# Variants of a nanobody against a DUF5348 domain-containing protein

The target is a DUF5348 domain-containing protein from Clostridia.

Target sequence: MREGRLGYNSSNRRYGILSSDLWIDTGLHCGECLQILMDGKWVQTRMEMDAARNWYLVGTPYRGDLEYIQARI

Starting nanobody, numbered sequentially along the chain: AVQLQASGGGFVQPGGSLRLSCAASGFTFSIYIMGWFRQAPGKEREFVSAILAYGGITYYADSVKGRFTISRDNSKNTVYLQMNSLRAEDTATYYCAASDGGSWNSPSNVDYWGQGTQVTVSS

In silico complex, binder last:
Amino acid sequence: MREGRLGYNSSNRRYGILSSDLWIDTGLHCGECLQILMDGKWVQTRMEMDAARNWYLVGTPYRGDLEYIQARI
Amino acid sequence: AVQLQASGGGFVQPGGSLRLSCAASGFTFSIYIMGWFRQAPGKEREFVSAILAYGGITYYADSVKGRFTISRDNSKNTVYLQMNSLRAEDTATYYCAASDGGSWNSPSNVDYWGQGTQVTVSS
Repeated sequence: MREGRLGYNSSNRRYGILSSDLWIDTGLHCGECLQILMDGKWVQTRMEMDAARNWYLVGTPYRGDLEYIQARI
Repeated sequence: AVQLQASGGGFVQPGGSLRLSCAASGFTFSIYIMGWFRQAPGKEREFVSAILAYGGITYYADSVKGRFTISRDNSKNTVYLQMNSLRAEDTATYYCAASDGGSWNSPSNVDYWGQGTQVTVSS
């Protein structure tokens, strides 16, 4: 699995994954699955956008600002 | 049609226990944050407990920590609240709640509410 942090990519308005400040994914699409680190555990989630155009991670408390969340794909 | 059917409330003496159940239908239960809120007469609805869709991660209001345990069974589309060491101040209508993401302790992030089940703790 390729690990990094979520970062907002303003060129495509999507959250991608950065490792050492290099994009390993330039922007996840709605419906794409990823794992995030929560409370020391890797949890499976899915990237989605709500009707107000906020990005969120399904089944988690993360909505709106997803910057710096530790993630892997 | 989404339904959240809460049950298991009743009358109990202080120090007693109850187990609430909430059976869900009409949405993909396994990807939702499930939770319990409660409302006493004349008060605002307040957060009690939540369980995230993944990882077994749970949250509790400070007033219930150590006494209440939330759990879920995705094969039965059901969330549970085990309430131990009940106190008079736990008396309220308990509402099951579902959200597909966002702050787990905010009523404004709840997508679906159940009708509630009454819990009365009285000596």

All structures and binding changes described here are computed predictions, not experimental observations.

## A53E/Y54G

Per the model, binding after A53E/Y54G falls below that of the starting nanobody. In the binder's CDR2 loop, A53 rests against target G59 and shares a backbone hydrogen bond with it, while Y54 covers target V43 and Q44. Glutamate may crowd that close approach, and glycine leaves no side chain for packing, but the variant cannot be placed reliably. The starting nanobody remains the working design, the basis for each variant unless one outranks it.

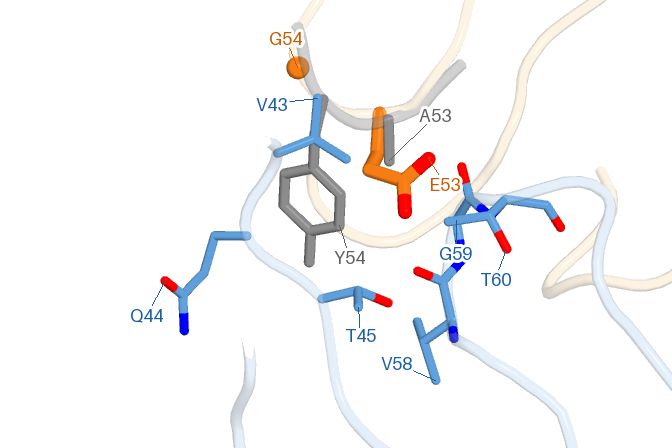
A53E/Y54G laid onto the starting pose, with old side chains gray, new ones orange, and target residues including V43, Q44 and G59 blue. These views use one predicted model apiece and draw its polar contacts as dashes; a bond that most other predictions lack is treated as absent in the text.

## D100F/G102N

The D100F/G102N change seems to hurt predicted binding. Binder D100, in CDR3, forms a salt bridge with target R63 and hydrogen bonds with target Y56 and the G59 backbone. Binder G102 pairs its backbone with that of target T60. The new contacts are uncertain, but phenylalanine offers neither the charge nor the side-chain hydrogen bonding of aspartate.

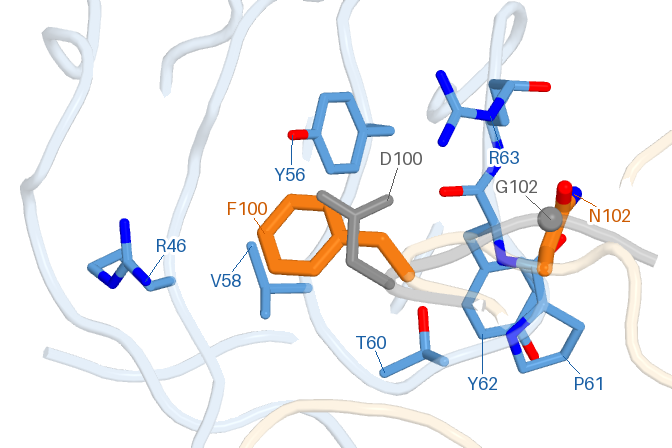
D100F/G102N laid onto the starting pose beside target Y56, T60 and R63.

## Y54E/G55I

Modeling suggests that, upon Y54E/G55I, the binder loses affinity. A charge replaces the ring that lay against target V43, and a branched residue replaces the glycine whose backbone hydrogen bonds to target K41. Either could disturb CDR2, and no dependable structure distinguishes them.

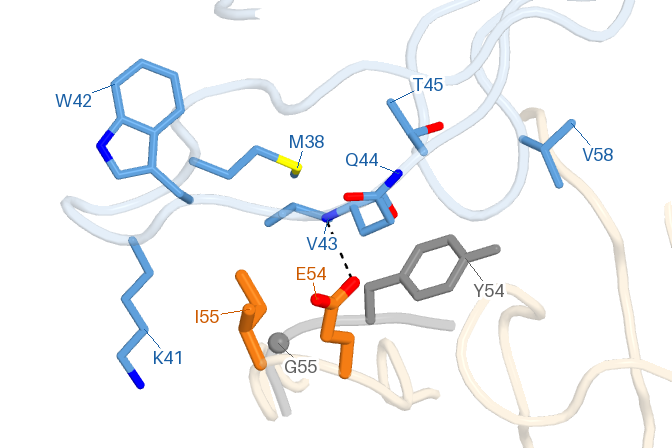
Y54E/G55I near target K41, V43 and Q44.

## A53H/G102R

Carrying A53H/G102R, the binder is expected to attach less firmly. Both original residues bond main chain to main chain, with target G59 and T60 respectively. Such pairing needs a close approach that larger side chains may obstruct, although their placement is unresolved.

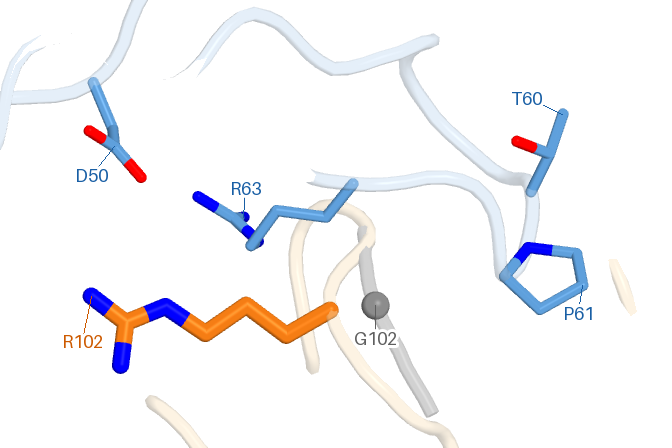
G102R superimposed on the starting pose, with target D50, T60, P61 and R63.

## I31T/G102Y

The I31T/G102Y variant should, by prediction, bind less avidly than the working design. Binder I31, in CDR1, makes a nonpolar contact with target V58, and threonine is smaller and more polar. Tyrosine adds bulk where the binder's backbone meets target T60. Without a trustworthy pose, their effects cannot be separated.

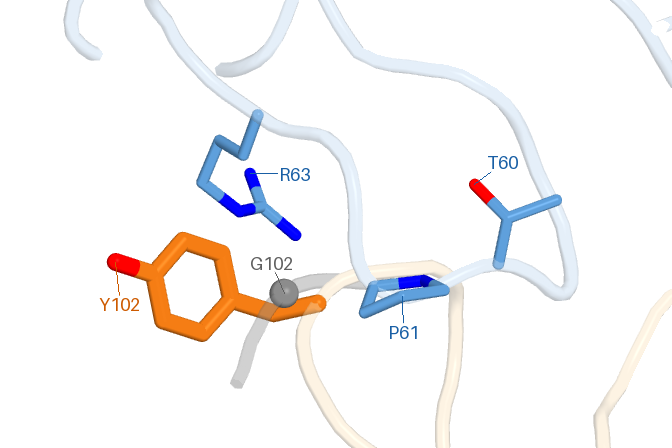
G102Y beside target T60, P61 and R63.

## Y54M/G102F

Engineered into the working design, Y54M/G102F loosens modelled binding. Methionine could in principle keep a nonpolar contact with target V43, whereas phenylalanine sacrifices glycine's compactness beside target T60. The latter is a plausible cost, though the bound geometry is unclear.

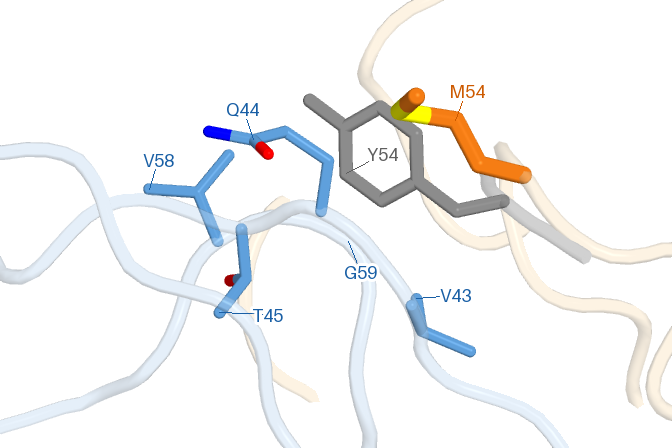
Y54M near target V43, Q44 and V58.

## L52Q/G55W

Computed binding moves downward after L52Q/G55W. Binder L52 lies against target M38 and P61, nonpolar partners that probably suit leucine better than an amide. Tryptophan also enlarges the residue whose backbone bonds to target K41, but the model does not settle where either new side chain goes.

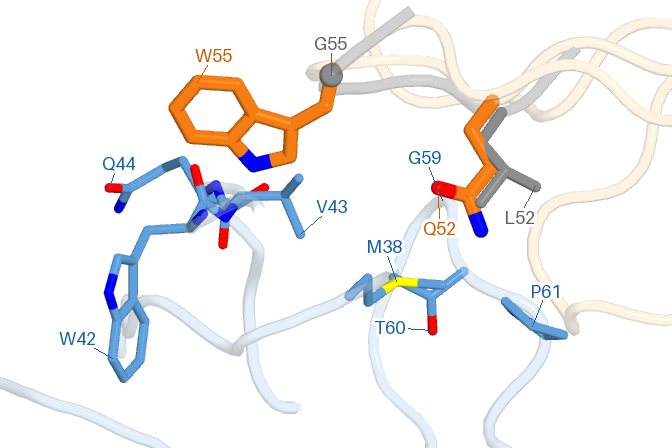
L52Q/G55W laid onto the starting pose near target M38, W42 and P61.

## I31Q/L52F

In the model, I31Q/L52F appears to hurt. Glutamine makes the partner of target V58 polar, while phenylalanine keeps the partner of target M38 and P61 hydrophobic but makes it larger and flatter. Polarity or shape could be responsible, as no reliable new contacts are available.

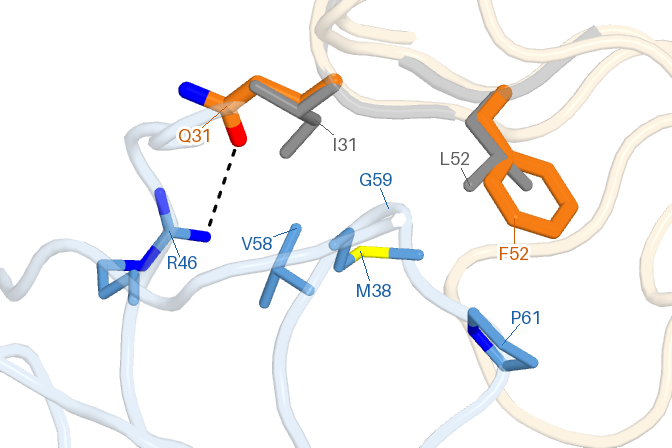
I31Q/L52F with target M38, V58 and P61.

## Y54F/G102H

The calculations suggest that the binder loses affinity upon Y54F/G102H. The ring that covered target V43 and Q44 loses only its hydroxyl, so histidine at the backbone contact with target T60 is the more drastic replacement. That casts suspicion on binder position 102, though the pose is too uncertain to confirm it.

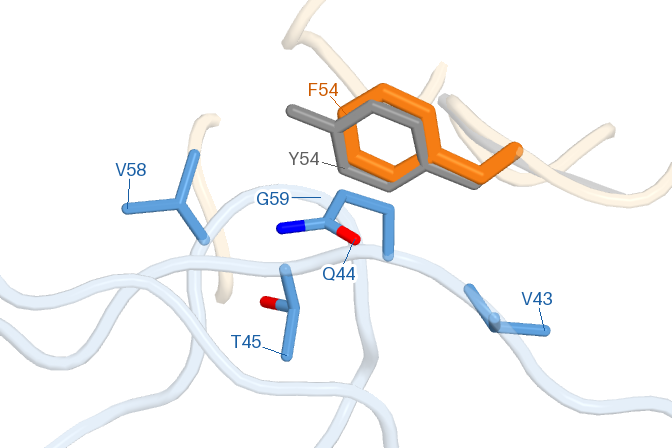
Y54F beside target V43, Q44 and T45.

## I31F/I33L

With I31F/I33L, the binder is predicted to hold the target less firmly. These CDR1 isoleucines meet one target loop, I31 at target V58 and I33 at target G59 and T60. Both replacements remain hydrophobic, which suggests that shape matters here too, but their fit is undetermined.

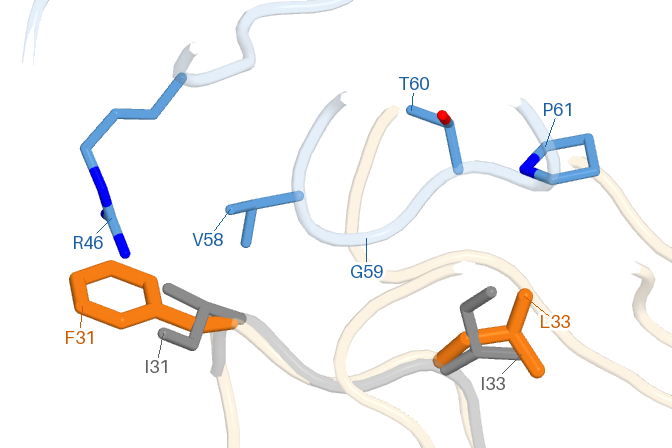
I31F/I33L near target V58, G59 and T60.

## Y54I/G101K

The Y54I/G101K variant is expected to bind less avidly than the working design. Isoleucine reshapes the side chain facing target V43. Binder G101 hydrogen bonds through its backbone to target R63, so lysine might bring like charges together. No secure pose supports a firmer explanation.

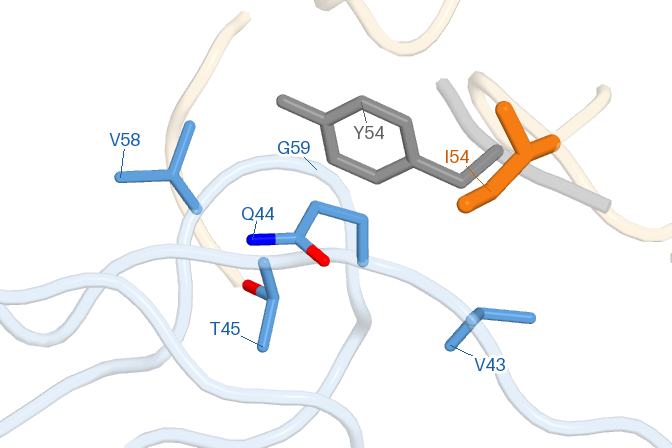
Y54I with target V43, Q44 and V58.

## D100I/G102E

Introducing D100I/G102E weakens predicted binding. Isoleucine removes the binder carboxylate that engaged target Y56 and R63. An acid added at binder position 102 apparently fails to compensate and may itself disturb the pairing with target T60, although the new arrangement is unknown.

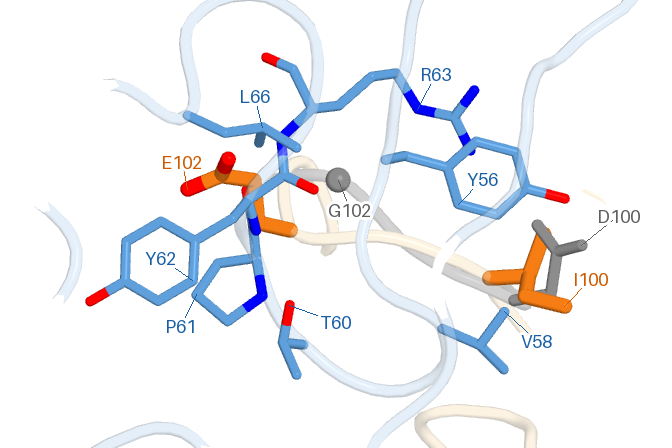
D100I/G102E superimposed on the starting pose beside target Y56, T60 and R63.

## Y59M/G102H

Per the model, binding after Y59M/G102H drops relative to the working design. Binder Y59 only grazes target M38 and D39, leaving little direct contact to lose. The variant has no convincing placement, but another loss involving binder G102 strengthens the inference that glycine suits that position.

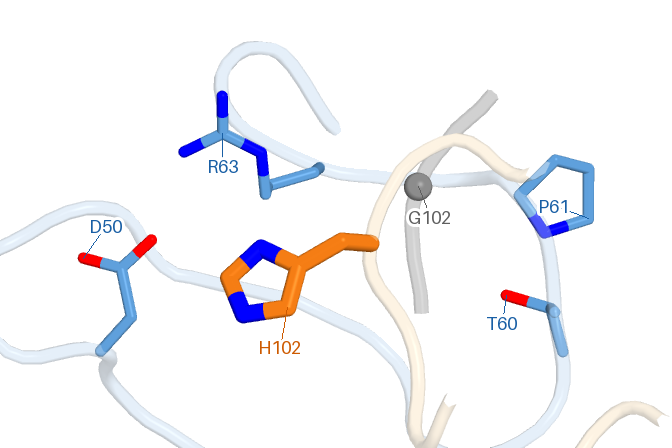
G102H near target D50, T60, P61 and R63.

## I31T/G55W

The I31T/G55W change seems to do little to predicted binding, and it is not carried forward. Whether the packing against target V58 and the hydrogen bond to target K41 survive is unclear. A backbone bond need not require glycine, however. This tolerance suggests that the earlier losses with I31T and G55W owe more to their partners, G102Y and L52Q.

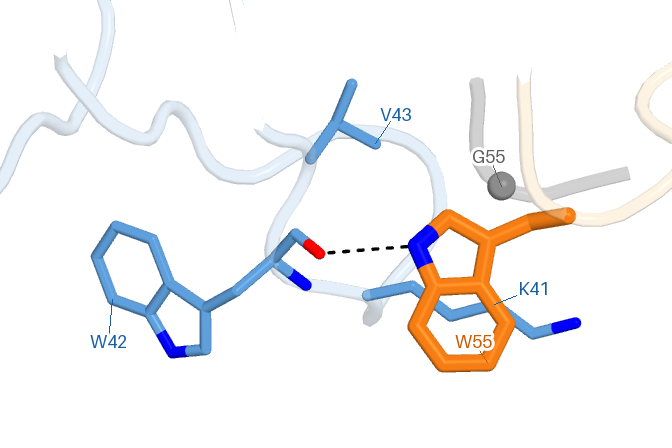
G55W beside target K41, W42 and V43.

## I33V/Y54T

Modeling indicates lower affinity upon I33V/Y54T. Valine shortens the side chain against target G59 and T60, and threonine puts a small polar group where a ring met target V43 and Q44. Reduced nonpolar packing is a reasonable guess, though the variant's contacts are not established.

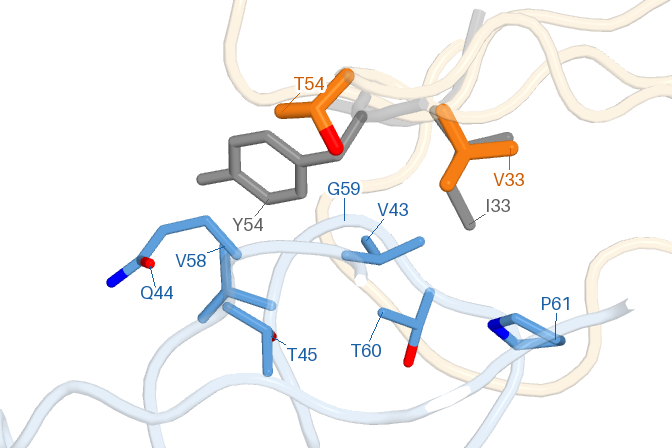
I33V/Y54T with target V43, Q44, G59 and T60.

## L52I/I57L

Carrying L52I/I57L, the binder is expected to attach about as firmly as before, and the working design stays unchanged. Both original residues touch target M38, with L52 also reaching target P61. Exchanging isomers preserves size and hydrophobicity, which may explain the tolerance, although the pose is doubtful.

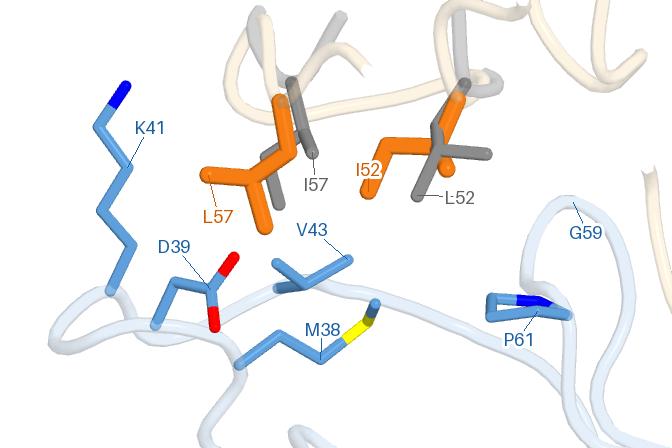
L52I/I57L near target M38, K41 and P61.

## A53Y/I57L

The A53Y/I57L variant should bind less avidly than the working design, according to the model. I57L, beside target M38, has just been tolerated in another pairing, so A53Y is the likelier cause. A ring may not fit where alanine sits against target G59, but there is no firm geometry to show this.

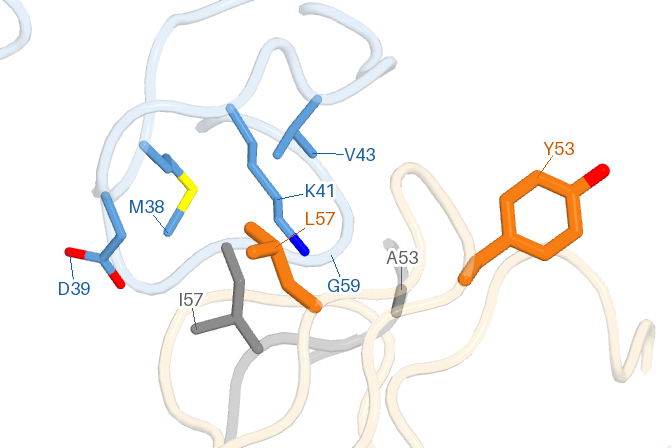
A53Y/I57L beside target M38, V43 and G59.

## Y54V/S103K

Engineered into the working design, Y54V/S103K tightens predicted binding. Binder V54 keeps the nonpolar contact with target V43 and gives up the one with Q44. Binder K103, like the serine before it, only brushes target P61. An aromatic ring is therefore dispensable at binder position 54, but the contacts do not explain the gain or assign it to either replacement. Both enter the working design.

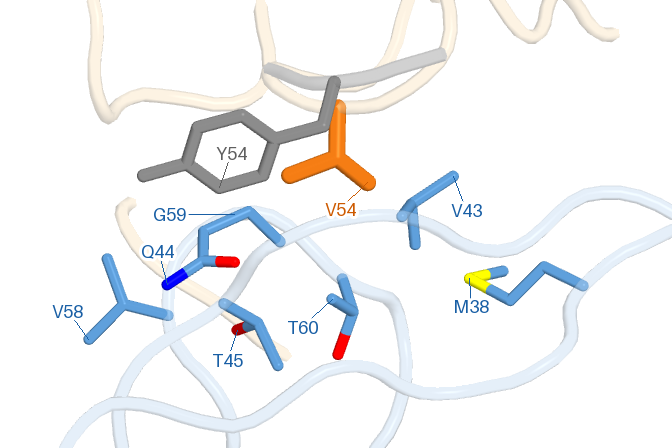
Y54V with target V43, Q44 and T60.

## Y59R/W104Y

Per the model, binding after Y59R/W104Y rises far above that of the updated working design. Where binder Y59 only skimmed target M38, R59 forms a salt bridge with target D39. Binder Y104 lies against target P61 as tryptophan did, keeping a favorable pairing of aromatic ring and proline. Elsewhere, binder V54 gains contact with target T60, and binder I57 with target K41.

The new charge pair is an attractive explanation, and the smaller ring may also let the loops settle closer, but neither replacement is tested alone. Both are retained.

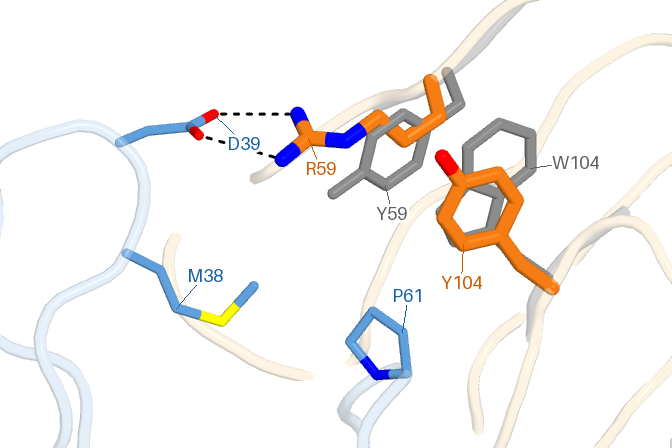
Y59R/W104Y beside target M38, D39 and P61.

## Y54V/Y59R/S103K/W104Y

The highest-ranked design combines these four replacements. It is predicted to bind far better than the starting nanobody, and its interface is modelled with confidence.

Final sequence: AVQLQASGGGFVQPGGSLRLSCAASGFTFSIYIMGWFRQAPGKEREFVSAILAVGGITRYADSVKGRFTISRDNSKNTVYLQMNSLRAEDTATYYCAASDGGKYNSPSNVDYWGQGTQVTVSS

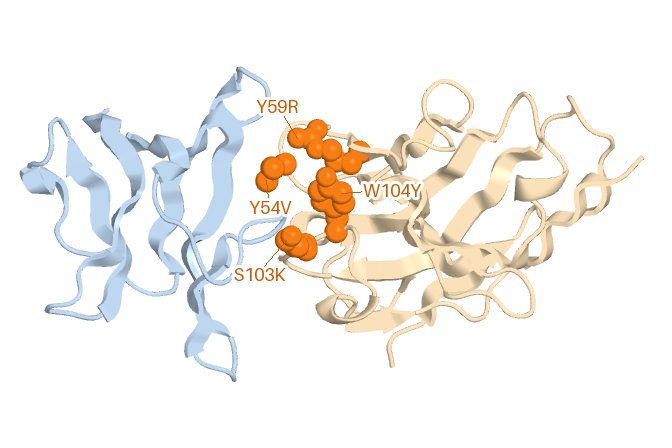
The whole final complex, with the target pale blue, the binder pale orange and side chains that differ from the start as orange spheres.

## What the target asks of a binder

The predictions favor close backbone pairing with the target loop at G59 and T60, supplied by binder A53, D100 and G102. Small residues appear best at 53 and 102, and aspartate at 100 also engages target Y56 and R63. Binder G101 adds a backbone bond to target R63, and binder G55 one to target K41, although position 55 accepts tryptophan in one pairing.

Around this core, the favored side chains are mostly aliphatic: binder I31 against target V58, I33 against target G59 and T60, L52 and I57 around target M38, and V54 against target V43 and T60. The best design also presents arginine at binder position 59 to target D39, and tyrosine at 104 to target P61. Its K103 has no clear interface role.

The predictions argue against enlarging binder A53 or G102, removing the acid at D100, placing lysine at 101, or making L52 polar. Hydrophobicity alone does not guarantee a fit in CDR1. Because every variant changes two residues, these preferences remain inferences, with glycine at binder position 102 the most repeatedly supported.